# A minibinder on the surface of lipoprotein LppJ

The starting design was a 63-residue minibinder that rested its loops and strands against LppJ, a lipoprotein of the Mycobacteriaceae. All structures and effects described here come from computational prediction, and real binding may differ.

Target sequence: MIWMAAKTSASATIAAATLTLVVPVGCAHAVPPPPKVPSSQQEAQDTVLRYLQRTVDGLPSGTVLDSTDFRGGGNLACDDNFTGPGKPPTEYEYWTHVNGPAGTNPDDLVTAVGETWRSWGLTVVERDDFRKPNRFGYPPDSYRLQIKGPGRPGYPPTLIVSSPCLPGDLVRNDIPAPSVIKQTTPGK

Starting binder: MLDLSNEGLRNWRLVDDNNQSVTPKELTFDPKDIQYSEDLDVYKVKAKDKDGKELTAMKRPKF

Backbone model:
């Protein structure tokens, strides 16, 4: 029948309850915002260029974004293995060198870009799964901002801005983009 | 290094003979022809479409 389960000493309940009350310890995985889908190729390109312009305007005076050898921006499939009907989902991505004033250390430009993005209130990280130095900025609109130091000493860092994926039927290749972006407000 | 096992060239940046960007498409290439460009910090390869037209594909390195 019942022997009082002296094991009900309940002492365990105290410890368990206390531990479960420490819920807020960084387990707030905010649900990622839903991916924004640009409504057009024009919107994607305009937004990418706006991020580039805002970035260079926060850098040392005389800094230029020079994409001449990359041809500015281009379209890339978001998934190389797409097998669905129709055209693959596609992103617009702009690649550019960051040319600082004479004597500027390329690694200092990577740092300066990261600080510029942080000054906008963005989360900015250096990622261990990419060549260092690097910075990744995460705007709330799901555009992606990246800068990576040069692959070889003496070369400029590469700045990359990427749109979210567009449905493939919205993609256009006929909207021009500048290959050189200069400051409109020299760094303060 | 570049990991080619899970990628075709559709998520590479494609340019034609006139350095104009082109729509992502399925291409053929020899992985041994991929070269690293130190000055651009990209991998590059010549590839062909189904009609035999040559394109240049470029990819940003992860490392």

At the centre, binder residues Arg13, Val42, Met58 and Arg60 gathered around target Trp95. On one flank, binder Arg10 and Asn11 met the target's Asp80 loop. On the other, binder Glu38 and Asp41 faced a basic patch of target Arg131, Lys148 and Arg152, while the binder's tail lay against target Asp129 and Phe130.

Each mutant was made from, and compared with, the best design so far, called the template. Substituted residues are always the binder's, and residues numbered above 63 are always the target's.

## The Trp95 face and its flanks

The first mutant combined Arg13Ile, Thr23Arg and Asp39Val. Arg13, on the first strand, had touched Trp95 and hydrogen-bonded to the target backbone from Phe70 to Gly73. In the loops, Thr23 had bonded to Asn173, and Asp39 had met His97 and Tyr155. Predicted binding was weaker. The binder could not be placed reliably, leaving the responsible substitution unclear.

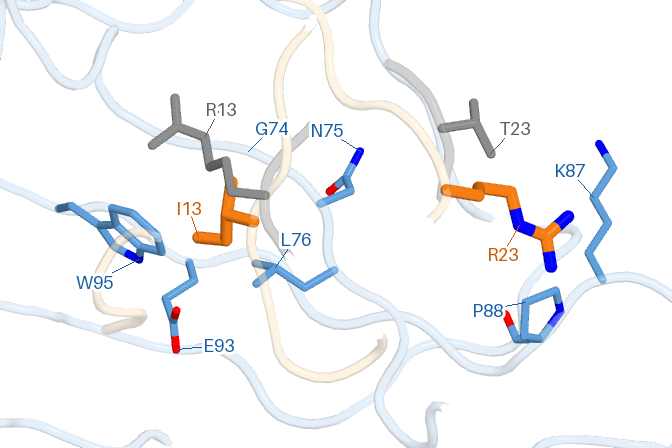
Arg13Ile and Thr23Arg, overlaid on the template's pose near target Leu76, Pro88 and Trp95, with old side chains gray, new ones orange and target residues blue. Each close-up shows one of several predicted models, with close polar atoms joined by dashes; the text counts only contacts that most of the models share.

Pro24Arg, Asp41Glu and Met58Arg changed a proline lying against Asn75 to Ala77 and Thr90, an aspartate salt-bridged to Arg131 and Lys148, and a methionine on Trp95. The modelled interaction became weaker, with no dependable binding geometry. Charged groups may have suited the two packing sites poorly, or the longer acid may have been misaligned.

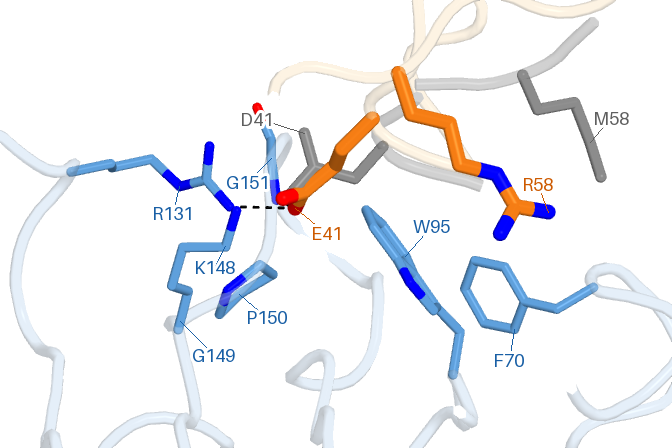
Asp41Glu and Met58Arg beside target Trp95, Arg131 and Lys148.

Asn11Phe and Glu38Phe put rings in two loops, where Asn11 had touched Asp80 and Glu38 had paired with Arg152. The predicted effect was negative. The binder shifted, with Phe11 against Ala77 and Pro88 and Phe38 only grazing Gly151 and Arg152. The new contacts probably did not repay the lost salt bridge and binder Arg60's separation from Gln146 and Ile160.

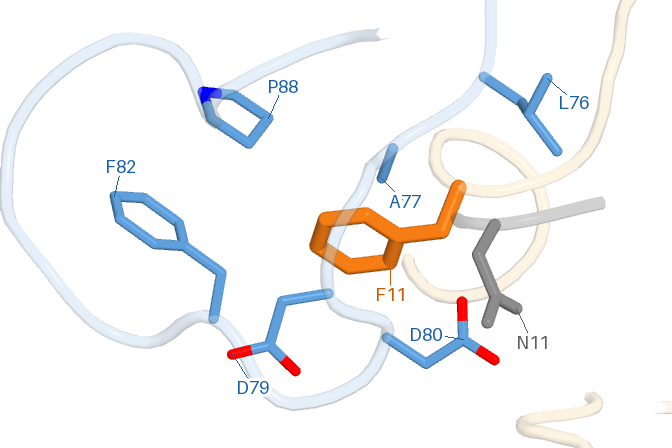
Asn11Phe among target Ala77, Asp80 and Pro88.

Arg13Glu and Asp41Pro altered two strand residues, one bonded to the Phe70 loop and the other to the basic patch. They were predicted to weaken binding greatly, and no trustworthy pose emerged. Glutamate cannot donate arginine's hydrogen bonds, while proline removes a charge and can distort a strand, so either could have contributed.

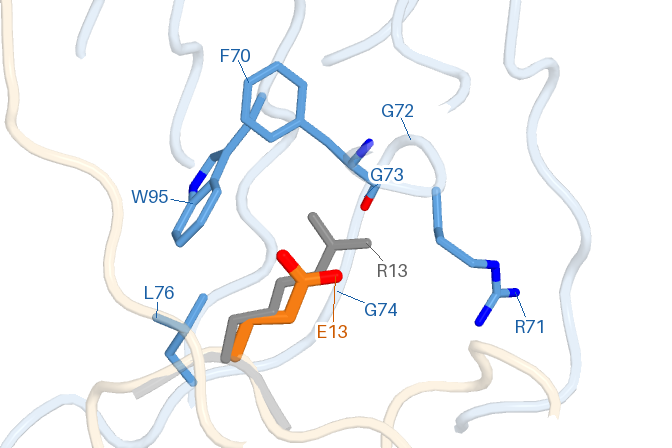
Arg13Glu, overlaid on the template's pose near target Phe70 to Gly74 and Trp95.

Glu7Ser and Thr23Val replaced a loop glutamate at the fringe of Asp80 and the threonine bonded to Asn173. Predicted binding was stronger, and this mutant became the template. Ser7 made no lasting contact, and Val23 only brushed Val171 and Asn173. These contacts do not explain the gain, though removing an acid near Asp80 may have eased repulsion.

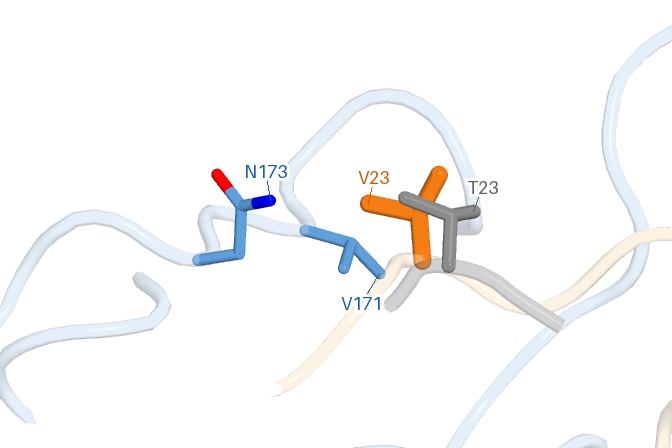
Thr23Val beside target Val171 and Asn173.

Arg13Glu was next paired with Pro24Asn. In this template, Arg13 bonded to the backbone of Phe70 and Gly72 and touched Trp95, while Pro24 rested on Asn75, Leu76 and Thr90. The modelled interaction became much weaker, and the binder's position was uncertain. Both Glu13 mutants had fared badly, suggesting that an acid fits poorly here, although neither isolated it.

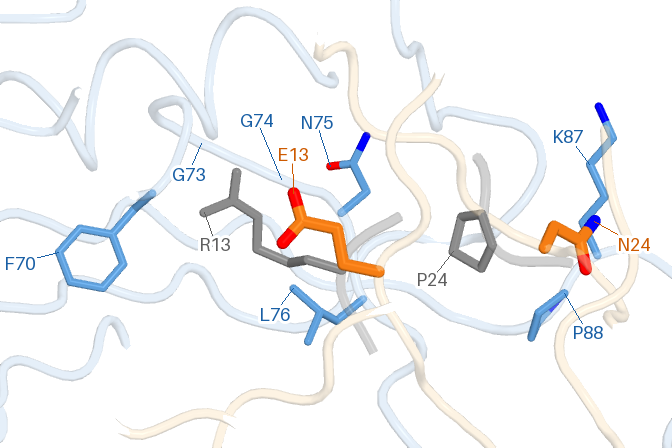
Arg13Glu and Pro24Asn near target Phe70, Asn75 and Leu76.

## From Phe70 to the basic patch

Leu40Met, Asp41Ala and Arg60Pro changed the loop leucine against Asp69 and Phe70, the acid between Arg131 and Lys148, and the arginine over Trp95 and Ile160. The combination was predicted to be very harmful and gave no well-defined complex. Losing both the salt bridges and arginine's long packing surface was a plausible cause.

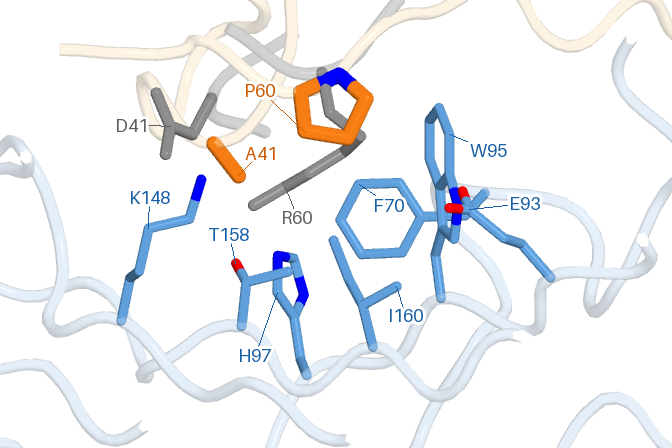
Arg60Pro and Asp41Ala near target Trp95, Lys148 and Ile160.

Leu40Phe and Arg60Gln revisited the residues on Phe70 and Trp95, respectively. Predicted binding was much weaker. Yet both new side chains kept the old partners, with Phe40 adding His97 and Gln60 adding Phe130, Lys148 and a hydrogen bond to Gln146. The contacts did not explain the result, though the loss of positive charge near Glu93 may have mattered.

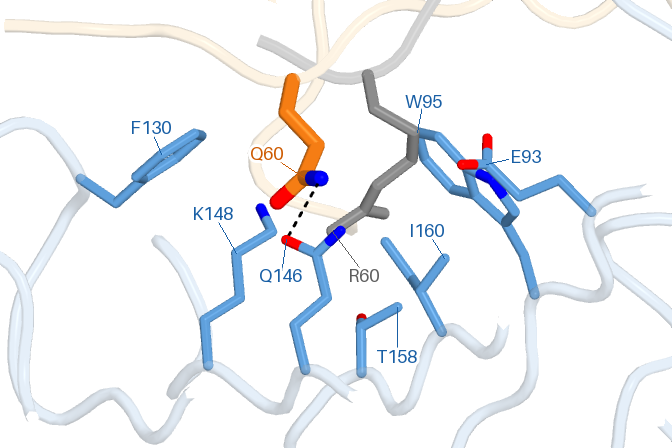
Arg60Gln among target Glu93, Trp95, Gln146 and Lys148.

Ser21Tyr and Met58Leu replaced a loop serine whose backbone bonded to Asn173 and the strand methionine on Trp95. The predicted effect was strongly negative. Tyr21 lay against Thr90, and Leu58 against Phe70 and Trp95, but binder Arg10 lost its backbone bond to Ala77 and Asn11 its packing against Asp80. Accommodating the new side chains may have disturbed that flank.

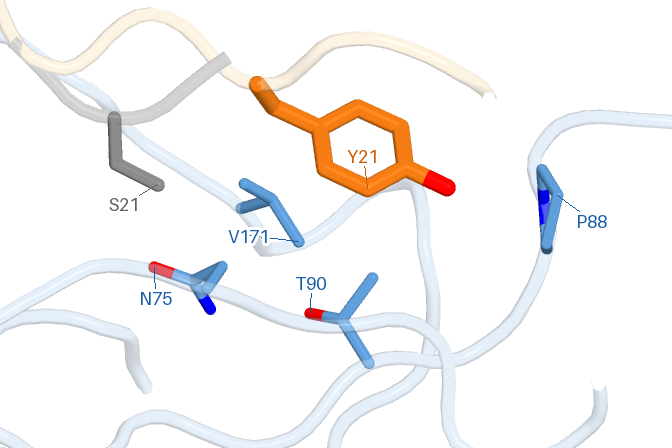
Ser21Tyr near target Asn75, Pro88 and Thr90, with the old binder overlaid on the new pose.

## The Asp80 loop and the Asp69 edge

Asn11Val and Leu40Thr exchanged an asparagine hydrogen-bonded to Asp80 and the leucine on Asp69 and Phe70. They were predicted to weaken binding. Val11 touched Ala77 and Asp80 without the hydrogen bond, and Thr40 kept leucine's neighbours. The missing bond or a more polar group against Phe70 could have been responsible.

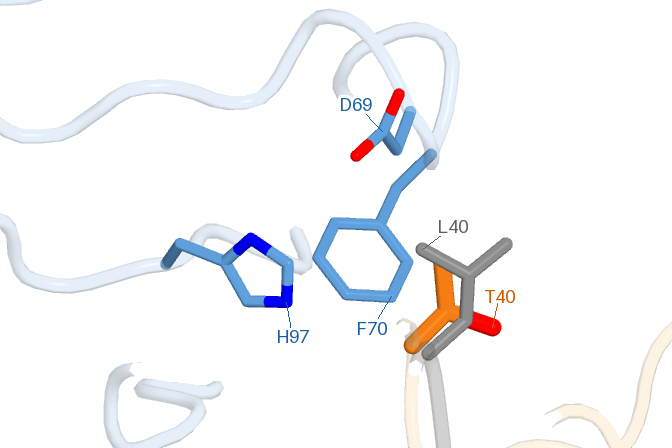
Leu40Thr beside target Asp69, Phe70 and His97.

Asp3Lys and Trp12Phe affected peripheral binder loop residues: an acid close to the similarly charged Asp80, and a tryptophan skimming Asn75 and Leu76. The pair was predicted to be harmless but offered no clear gain, so the template stayed. Lys3 found no steady partner, and Phe12 hardly reached Leu76. As the binder moved, its Arg10 gained a salt bridge to Asp80 and lost the Ala77 bond, perhaps an even trade.

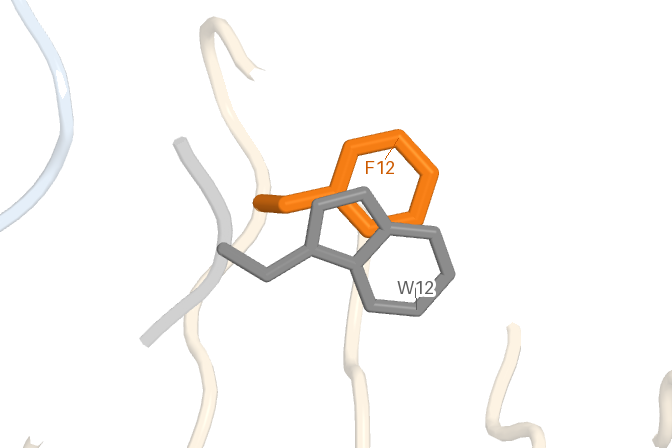
Trp12Phe, with no target residue near enough to be drawn.

Asp39Pro, Asp41Gly and Met58Val replaced the residues contacting Tyr155, the basic patch and Trp95, respectively. The modelled interaction weakened sharply, with no credible placement. Removing two acids near a positive surface was probably costly, and proline and glycine may also have reshaped the backbone.

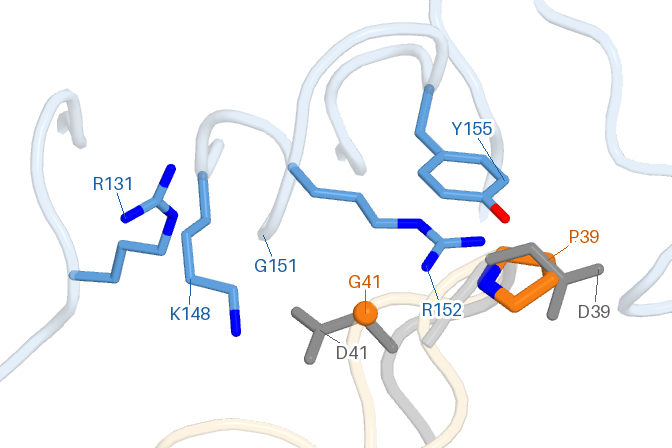
Asp39Pro and Asp41Gly near target Arg131, Lys148, Arg152 and Tyr155.

Arg10Pro and Leu40Tyr changed an arginine that touched Pro88 and paired backbones with Ala77, along with the leucine on Asp69 and Phe70. Predicted binding was far weaker, and the arrangement remained unresolved. Proline, lacking an amide hydrogen, may have disrupted the loop's backbone bonding, while tyrosine may have been too bulky.

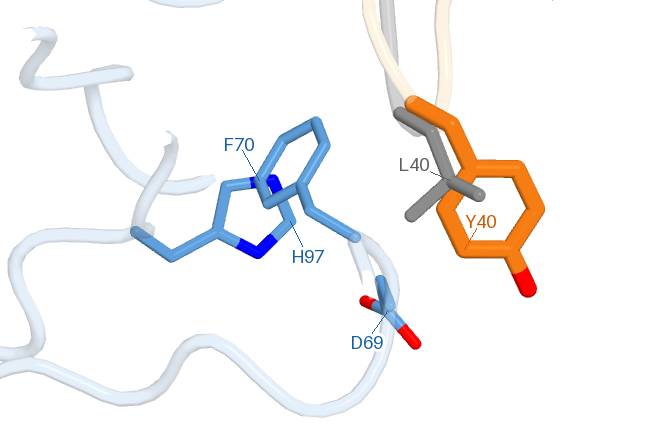
Leu40Tyr beside target Asp69, Phe70 and His97.

Arg13Leu, Lys25Arg and Leu40Ala replaced the arginine bonded to Phe70 and Gly72, a loop lysine with no regular partner, and the leucine on the Asp69 edge. The predicted effect was positive, and all three entered the template. In a shifted pose, Leu13 lay against Gly73, Gly74, Leu76 and Trp95, while Arg25 grazed target Trp3 and Met4. Ala40 touched Asp69 and bonded through its backbone to His97, although binder Asp41 lost its bridge to Lys148. Nonpolar packing at position 13 and a closer approach at 40 may both have helped. Arg13's hydrogen bonds were evidently dispensable in this combination.

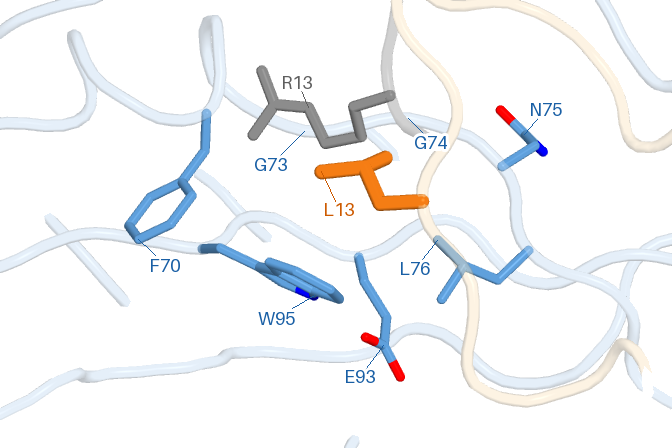
Arg13Leu among target Gly73, Gly74, Leu76 and Trp95.

Arg10Lys and Pro31Asn changed an arginine that now lay along Cys78 to Asp80, bonding to the Cys78 backbone, and a loop proline on target Thr8. They were predicted to strengthen binding and were kept. Lys10 retained the packing and a backbone bond to Asp80 but lost the Cys78 bond, and Asn31 had no persistent contact. The binder shifted again, and its Leu9 paired backbones with Asp80. That fit may explain the gain, though neither substitution can be credited alone.

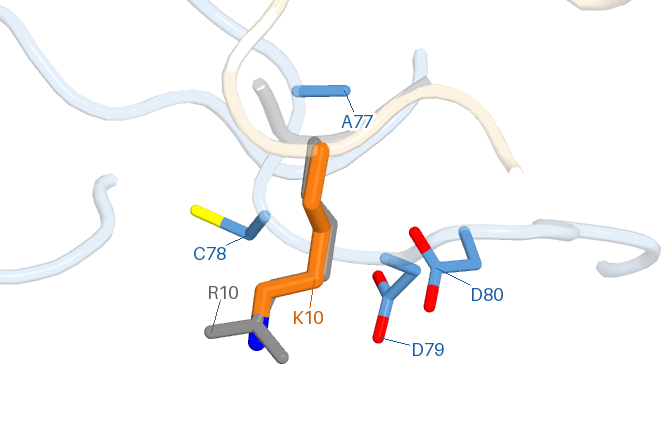
Arg10Lys alongside target Ala77 to Asp80.

## The interface as a whole

The best design carried Glu7Ser, Arg10Lys, Arg13Leu, Thr23Val, Lys25Arg, Pro31Asn and Leu40Ala. Its predicted binding was far stronger than the starting design's, and its interface was modelled with confidence.

Final binder: MLDLSNSGLKNWLLVDDNNQSVVPRELTFDNKDIQYSEDADVYKVKAKDKDGKELTAMKRPKF

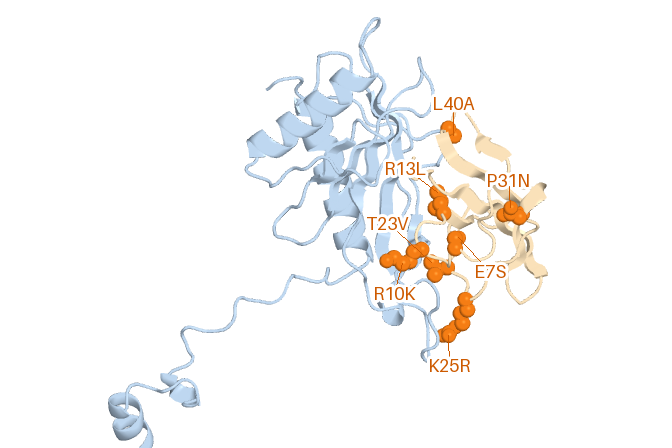
The final complex, with the target pale blue, the binder pale orange and side chains that differ from the start as orange spheres.

The predictions favored covering target Trp95 with leucine at binder position 13 and arginine at 60, which also touched Ile160 and paired with Glu93. They favored complementary charges around this centre: binder Glu38 with Arg152, Asp41 with Arg131, and Lys62 with Asp129. The Asp80 loop was held by backbone bonds from binder Leu9 and Lys10. Nearby, the binder's nonpolar Val23 lay along Asn75 to Ala77, and its long Arg25 reached the backbone of Gly84 and Gly86. At position 40, small alanine was the only replacement carried forward.

The predictions disfavored mutants that replaced Asp41, Met58 or Arg60, put an acid at 13 or an aromatic ring at 40, or introduced proline into contacting segments. Because substitutions always came in groups, these preferences remain inferences about individual positions.